The target is a GST N-terminal domain-containing protein from Gammaproteobacteria.

Target sequence: MLKEIISMFSEKFSKNDDNSETFIKDHYLYHYSSCPFCFRVSIGMKKLGINMEKRNIHEGTEYYNELKNGGGNTMVPCLRIDNNGESKWLYESADIMRYLENNFASND

Starting binder sequence: QNELSSSAIALIAAILAPIYKEMYNYVKRRVKNGGGNEEELRRKAERELFDIAKDLIDLLRKQQ

Co-folded model of the target and the binder:
């Protein structure tokens, strides 16, 4: 049920011509497809007009292991922020959204 | 005009209902597993749901 709803949202708001979104490098969103709190973050990013690489921890083992070994916690959503060889791992959808809003929201 | 159509409102409701159910299932699992206070977890989930609703409304208004 929820996975199907997320797919409907992705199709509705996924446009080839809507590439006006700003791609944020060195940020990686760890998630899985039926995660409601991950969906919260996806919607927030769409509203902010940003996008980033997403790493589905249920597709293979590579991203799950990155999250476990690097972040120390396998819960999602988790935002990995890379800066000059160091990684910060931000958990909790509300905290992720606060970070994104503070750093990527339009300013007057 | 920034008002939402009936079909946009229906779409929002169709998205929110199953998300609400999944968030409540998450809360029940966390409380059953000793992961925190039920009322606090429910309030967190409800705030997340309201934030989802707000963002969906904003997105659909921009498409008009």
């Amino acid at each position: 049920m929820l996975k199907e709803i997320i797919s409907m949202f992705s199709e509705k708001f996924s446009k080839n011509d809507d590439n006006s979104e700003t791609f944020i490098k060195d940020h990686y969103l760890y998630h899985y497809s039926s995660c409601p709190f991950c969906f919260r973050v996806s919607i927030g990013m769409k509203k902010l007009g940003i996008n980033m690489e997403k790493r589905n921890i249920h597709e293979g083992t590579e991203y799950y292991n990155e999250l476990k070994n690097g972040g120390g916690n396998t819960m999602v959503p988790c935002l990995r922020i890379d800066n000059n060889g160091e990684s910060k791992w931000l958990y909790e959808s509300a905290d992720i959204m606060r970070y994104l809003e503070n750093n990527f929201a339009s300013n007057d | 005009q920034n008002e939402l159509s009936s079909s946009a409102i229906a779409l929002i409701a169709a998205i929110l209902a199953p998300i609400y159910k999944e968030m409540y299932n998450y809360v029940k699992r966390r409380v059953k597993n000793g992961g925190g206070n039920e009322e606090e977890l429910r309030r967190k989930a409800e705030r997340e749901l309201f934030d989802i609703a707000k963002d969906l409304i904003d997105l659909l208004r921009k498409q008009q």

Every structure and outcome here comes from computational prediction, and no binding was measured.

What happens when the starting binder receives E22I in helix 1 and D55Q in helix 2? The mutant is expected to be a much weaker binder. Originally, E22 rests against the target's L2 and P36, while D55 forms salt bridges with its R40 and K47. Neutral glutamine cannot pair charges, a plausible cost, but the mutant has no reliable pose to inspect. The starting design remains the incumbent.

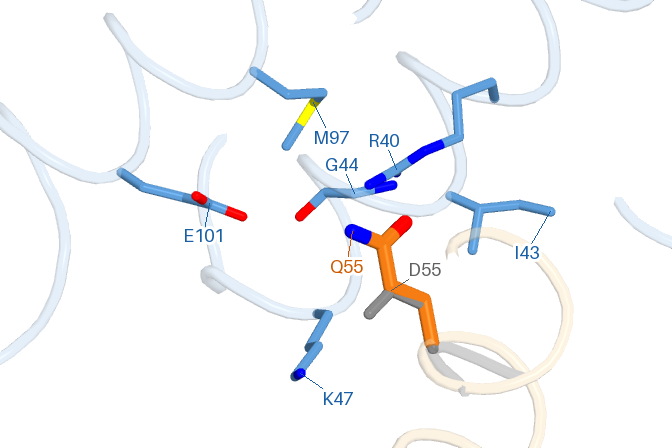
D55Q, overlaid on the earlier pose near target R40, I43 and K47, with the old side chain gray, the new one orange and target residues blue. The close-ups each come from a single predicted structure, whose polar contacts are dashed; the description keeps to bonds found in a majority of the models.

How do I15L in helix 1 and L59D in helix 2 fare? A much weaker binder is expected, with no dependable placement. The incumbent's I15 touches target I5 and F39, and its L59 meets F9, F13 and K46. Leucine keeps position 15 greasy, so a charge beside two aromatic rings is the likelier problem.

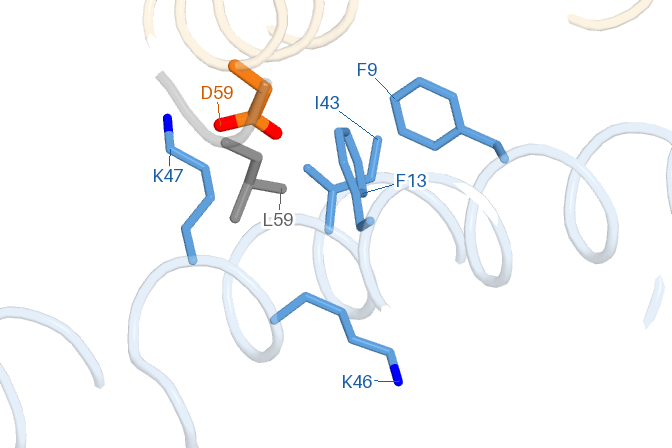
L59D beside target F9, F13 and K46.

Suppose the changes are E22M and, in helix 2, E48R: what follows? This mutant is expected to bind far more weakly, and its pose is uncertain. The incumbent's E48 packs against target F37, forms a salt bridge with R40, and hydrogen-bonds to S93 and the backbone of A94. Arginine would probably repel R40 and disrupt that network.

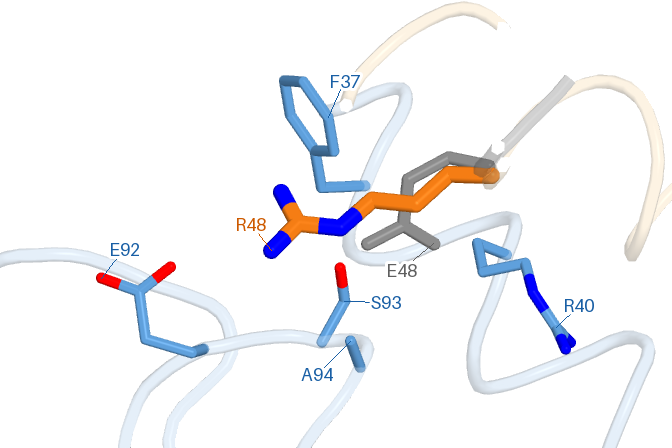
E48R, overlaid on the earlier pose, among target F37, R40, S93 and A94.

What about L56K with L59Y, both in helix 2? The expectation is a much weaker binder that finds no convincing position. In the incumbent, L56 lies on the target's hydrophobic F9 and I43, where burying a lysine should be costly. Tyrosine may also crowd position 59, and the two effects cannot be separated.

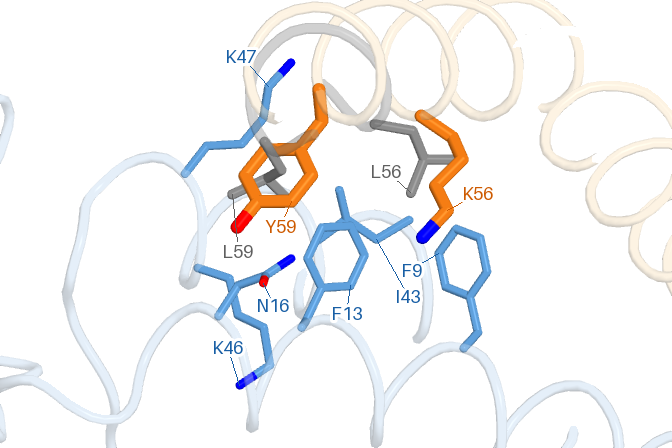
L56K and L59Y near target F9, F13, I43 and K46.

Where do I19W and E22M, both in helix 1, lead? The mutant is expected to bind about as well as the incumbent, which stays. I19 touches target L2 and F39, whereas tryptophan meets P36 and F39 and hydrogen-bonds to the P36 backbone. Methionine trades target L2 for S34 and keeps P36. The pose shifts, costing the binder's D51 its salt bridge, and gains and losses seem to cancel. Since E22M is tolerated here, E48R looks responsible for the earlier drop.

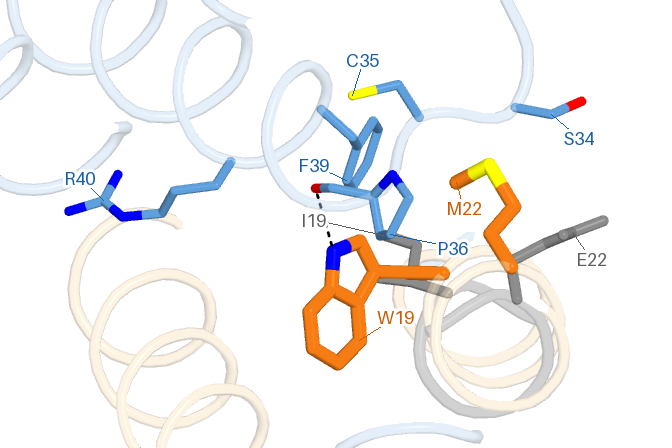
I19W and E22M near target S34, P36 and F39, with the old binder overlaid on the new pose.

What is the effect of M23F in helix 1 with D51A in helix 2? The mutant is expected to be a stronger binder and becomes the incumbent. Like methionine, phenylalanine contacts target P36 and F37, and its flat ring may fit those rings better. Alanine still touches target R40 without the salt bridge, and the binder's E48 also loses its bridge to R40 and its bond to A94. Meanwhile, binder K44 and I52 gain contact with target F37 and F39, respectively. Better packing may outweigh the polar losses, though neither change can be credited alone.

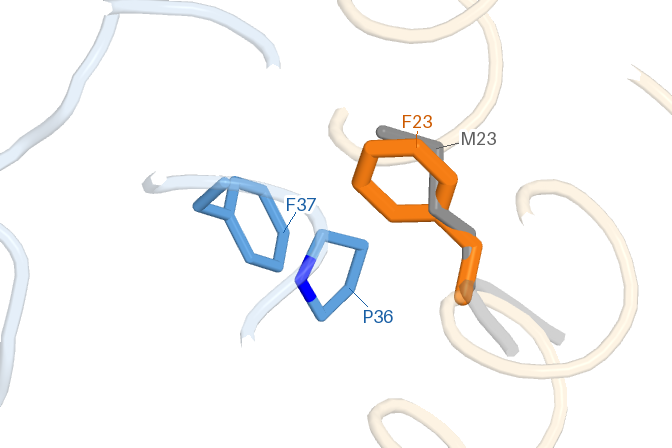
M23F beside target P36 and F37.

What do E22Y and Y26W, both in helix 1, do? Expected binding is about level, so neither is kept. Tyrosine retains glutamate's contacts with target L2 and P36 and adds F37, which position 26 touches both before and after. A salt bridge to target R40 passes from binder D55 to E48. The larger rings apparently fit, without net benefit as a pair.

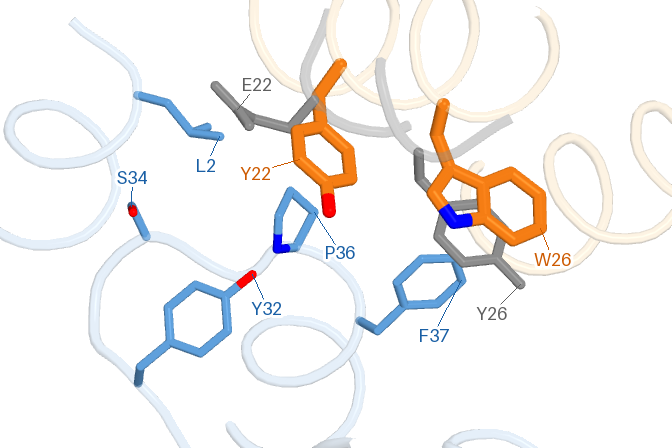
E22Y and Y26W near target L2, P36 and F37.

How does the binder respond to I15N and I52Q, one in each helix? It is expected to become much weaker, and no trustworthy pose emerges. The incumbent's I15 now meets target I5, F9 and F39, and its I52 meets F39 and R40. Two polar amides probably make poor partners for this mostly greasy surface.

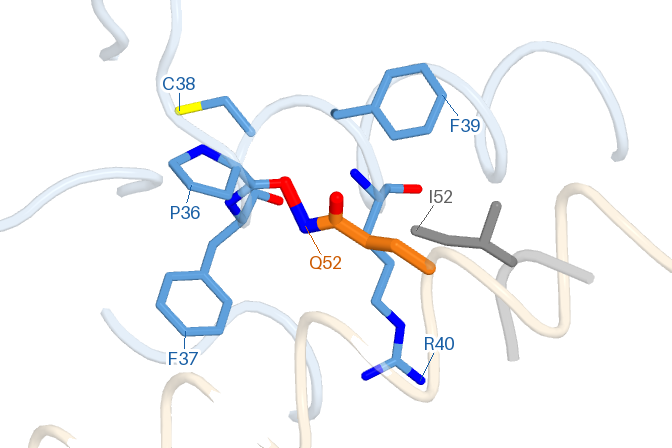
I52Q near target F39 and R40.

What if Y26I accompanies L59D? The outcome is an expected large loss of binding, with the placement unresolved. Isoleucine removes the ring that Y26 sets against target F37. Aspartate replaces a leucine now touching target F13, K46 and K47. Both L59D mutants fare badly, suggesting that nearby lysines do not make up for lost hydrophobic packing.

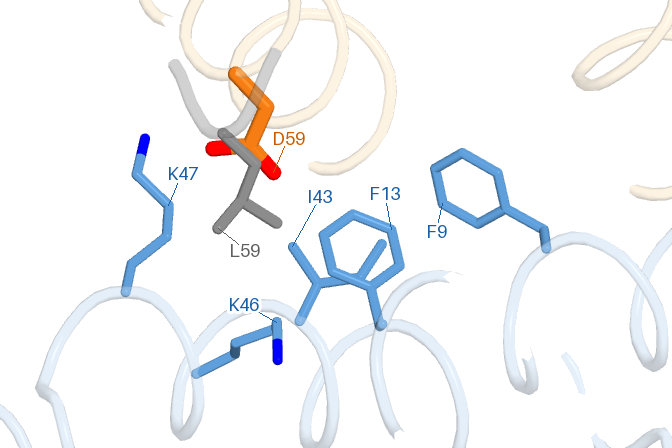
L59D near target F13, K46 and K47.

What comes of I15R and E22I in helix 1? The mutant is expected to be a far weaker binder, without a credible pose. Arginine would push a long, charged side chain among target I5, F9 and F39. That seems the simpler explanation, although E22I, beside target L2 and P36, appears only in much weaker mutants and may contribute.

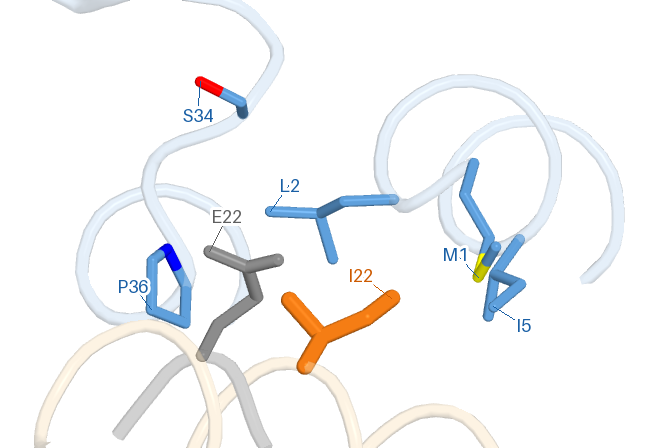
E22I near target L2 and P36.

How does Y26L combine with E48W? Much weaker binding is expected, and the complex cannot be modelled reliably. Both original residues touch target F37, and E48 also hydrogen-bonds to S93. Leucine gives up an aromatic ring, while tryptophan replaces a hydrogen-bond acceptor with bulk, so either could spoil this patch.

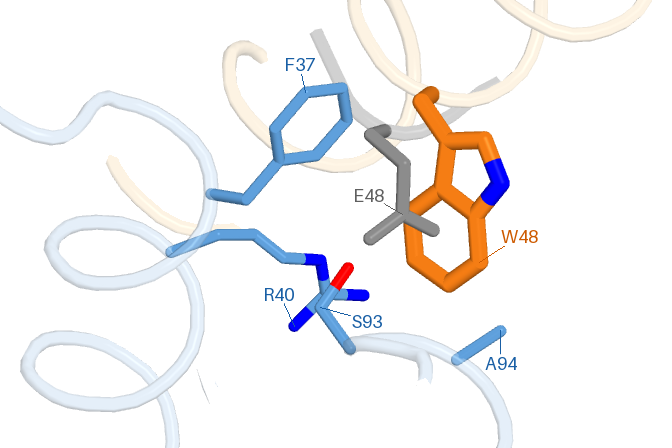
E48W among target F37, R40 and S93.

What results from D55P and Q63D in helix 2? Expect a far weaker binder, whose position on the target is unclear. Proline removes the salt bridges to target R40 and K47 and probably distorts the helix. Aspartate adds a charge where Q63 touches target F13 and N16, which may compound the damage.

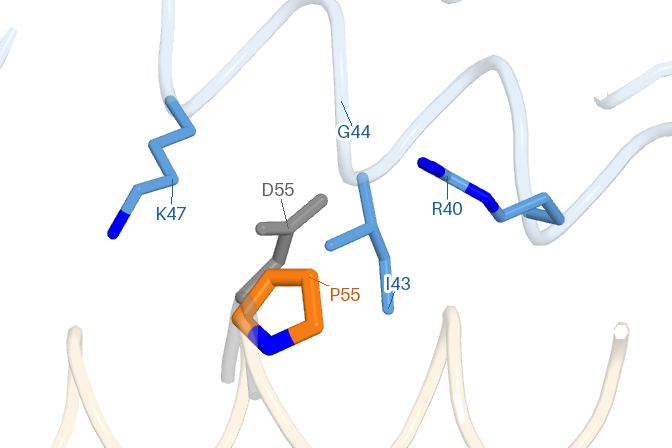
D55P near target R40, I43 and K47.

And K44Y with E48R, also in helix 2? This mutant is expected to be a much weaker binder, lacking a well-defined pose. The incumbent's K44 lies against target F37 and forms a salt bridge with E92, which tyrosine cannot do. E48R again puts a positive charge near target R40, so the cost of K44Y itself is unknown.

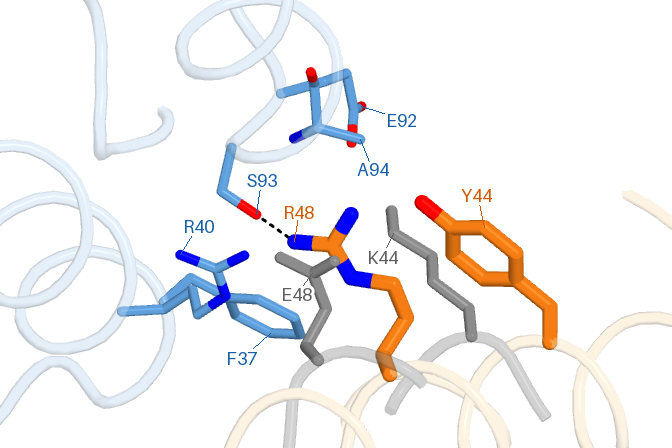
K44Y and E48R near target F37, R40, E92 and S93.

What follows from I19V in helix 1 and Q63M near the end of helix 2? A stronger binder is expected, and the mutant takes over as incumbent. The smaller valine keeps isoleucine's contact with target F39. Methionine loses glutamine's contact with target N16 but stays on F13, whose ring may prefer a nonpolar neighbor. No new contact explains the gain, and either change could supply it.

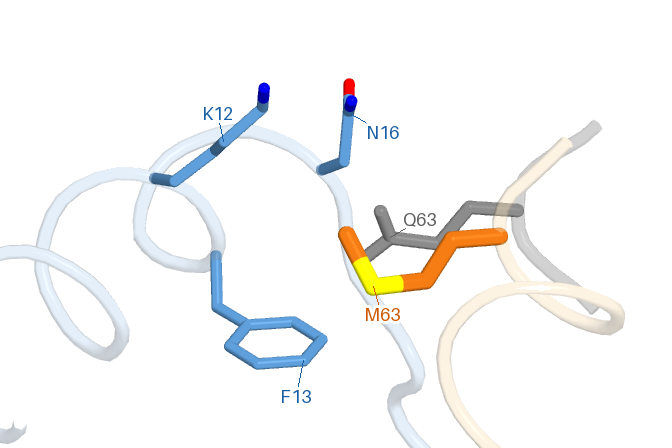
Q63M near target F13 and N16.

How do Y26W and L59I perform together? The mutant is expected to be a stronger binder, and both changes carry forward. Tryptophan stays on target F37, and isoleucine, like the leucine it replaces, now lies along K46 and K47. Elsewhere, binder P18 leaves target M1, and binder D55 loses its I43 contact and K47 salt bridge, so the contacts do not explain the gain. Y26W brought no net benefit alongside E22Y, so L59I or the altered background may matter.

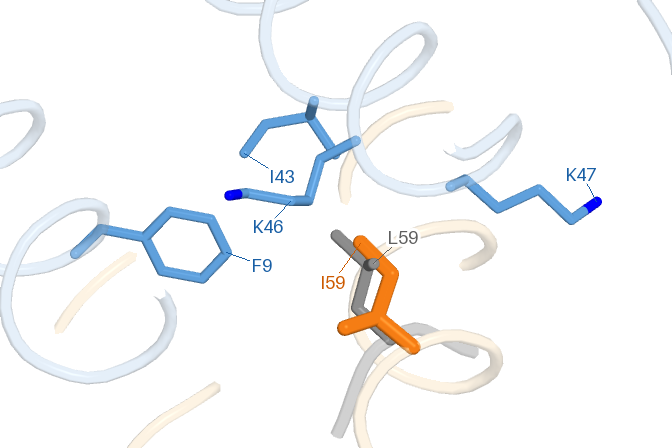
L59I near target K46 and K47.

What happens with E48Q and D55Q in helix 2? The mutant is expected to be a much weaker binder, leaving the incumbent in place. Q48 keeps target F37 and S93 and adds packing and a hydrogen bond with R40. Q55 touches target I43 and K47 but loses aspartate's salt bridge to R40. Despite the added contacts, removing two negative charges near R40 and K47 probably hurts, though each change's share is unknown.

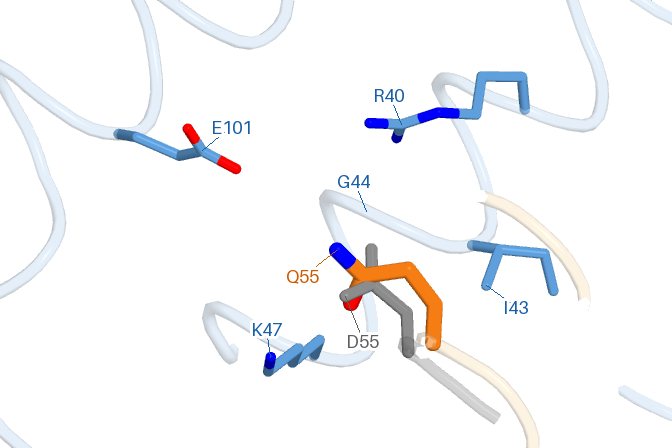
D55Q near target R40, I43 and K47.

The best design overall carries I19V, M23F, Y26W, D51A, L59I and Q63M. It has a confidently modelled interface and is expected to be a much stronger binder than the starting design.

Final binder sequence: QNELSSSAIALIAAILAPVYKEFYNWVKRRVKNGGGNEEELRRKAERELFAIAKDLIDILRKMQ

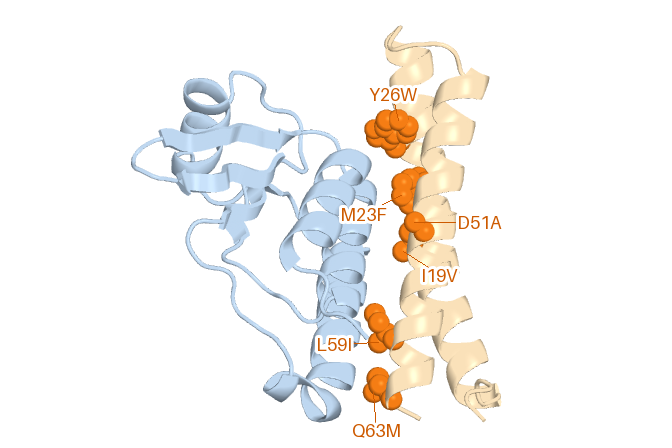
The final complex, with the target pale blue, the binder pale orange and side chains that differ from the start as orange spheres.

Against this target, the predictions favor hydrophobic side chains at binder positions 15, 19, 52 and 56, covering target F9, F39 and I43. They favor aromatic rings at binder positions 23 and 26 against the target's P36 and F37 patch, isoleucine at 59 along its K46 and K47, and methionine at 63 on its F13. Position 22 accepts methionine or tyrosine in the pairs tried.

The favored binder also keeps E48 beside target S93, D55 facing target R40, and K44 paired with target E92, while the acid at binder position 51 appears dispensable. The predictions argue against charged or amide side chains in the hydrophobic patch, aliphatic replacements at 26, proline within helix 2, and neutralizing or reversing the charges at 48 and 55. Because every mutant carries two changes, each single-position preference remains an inference.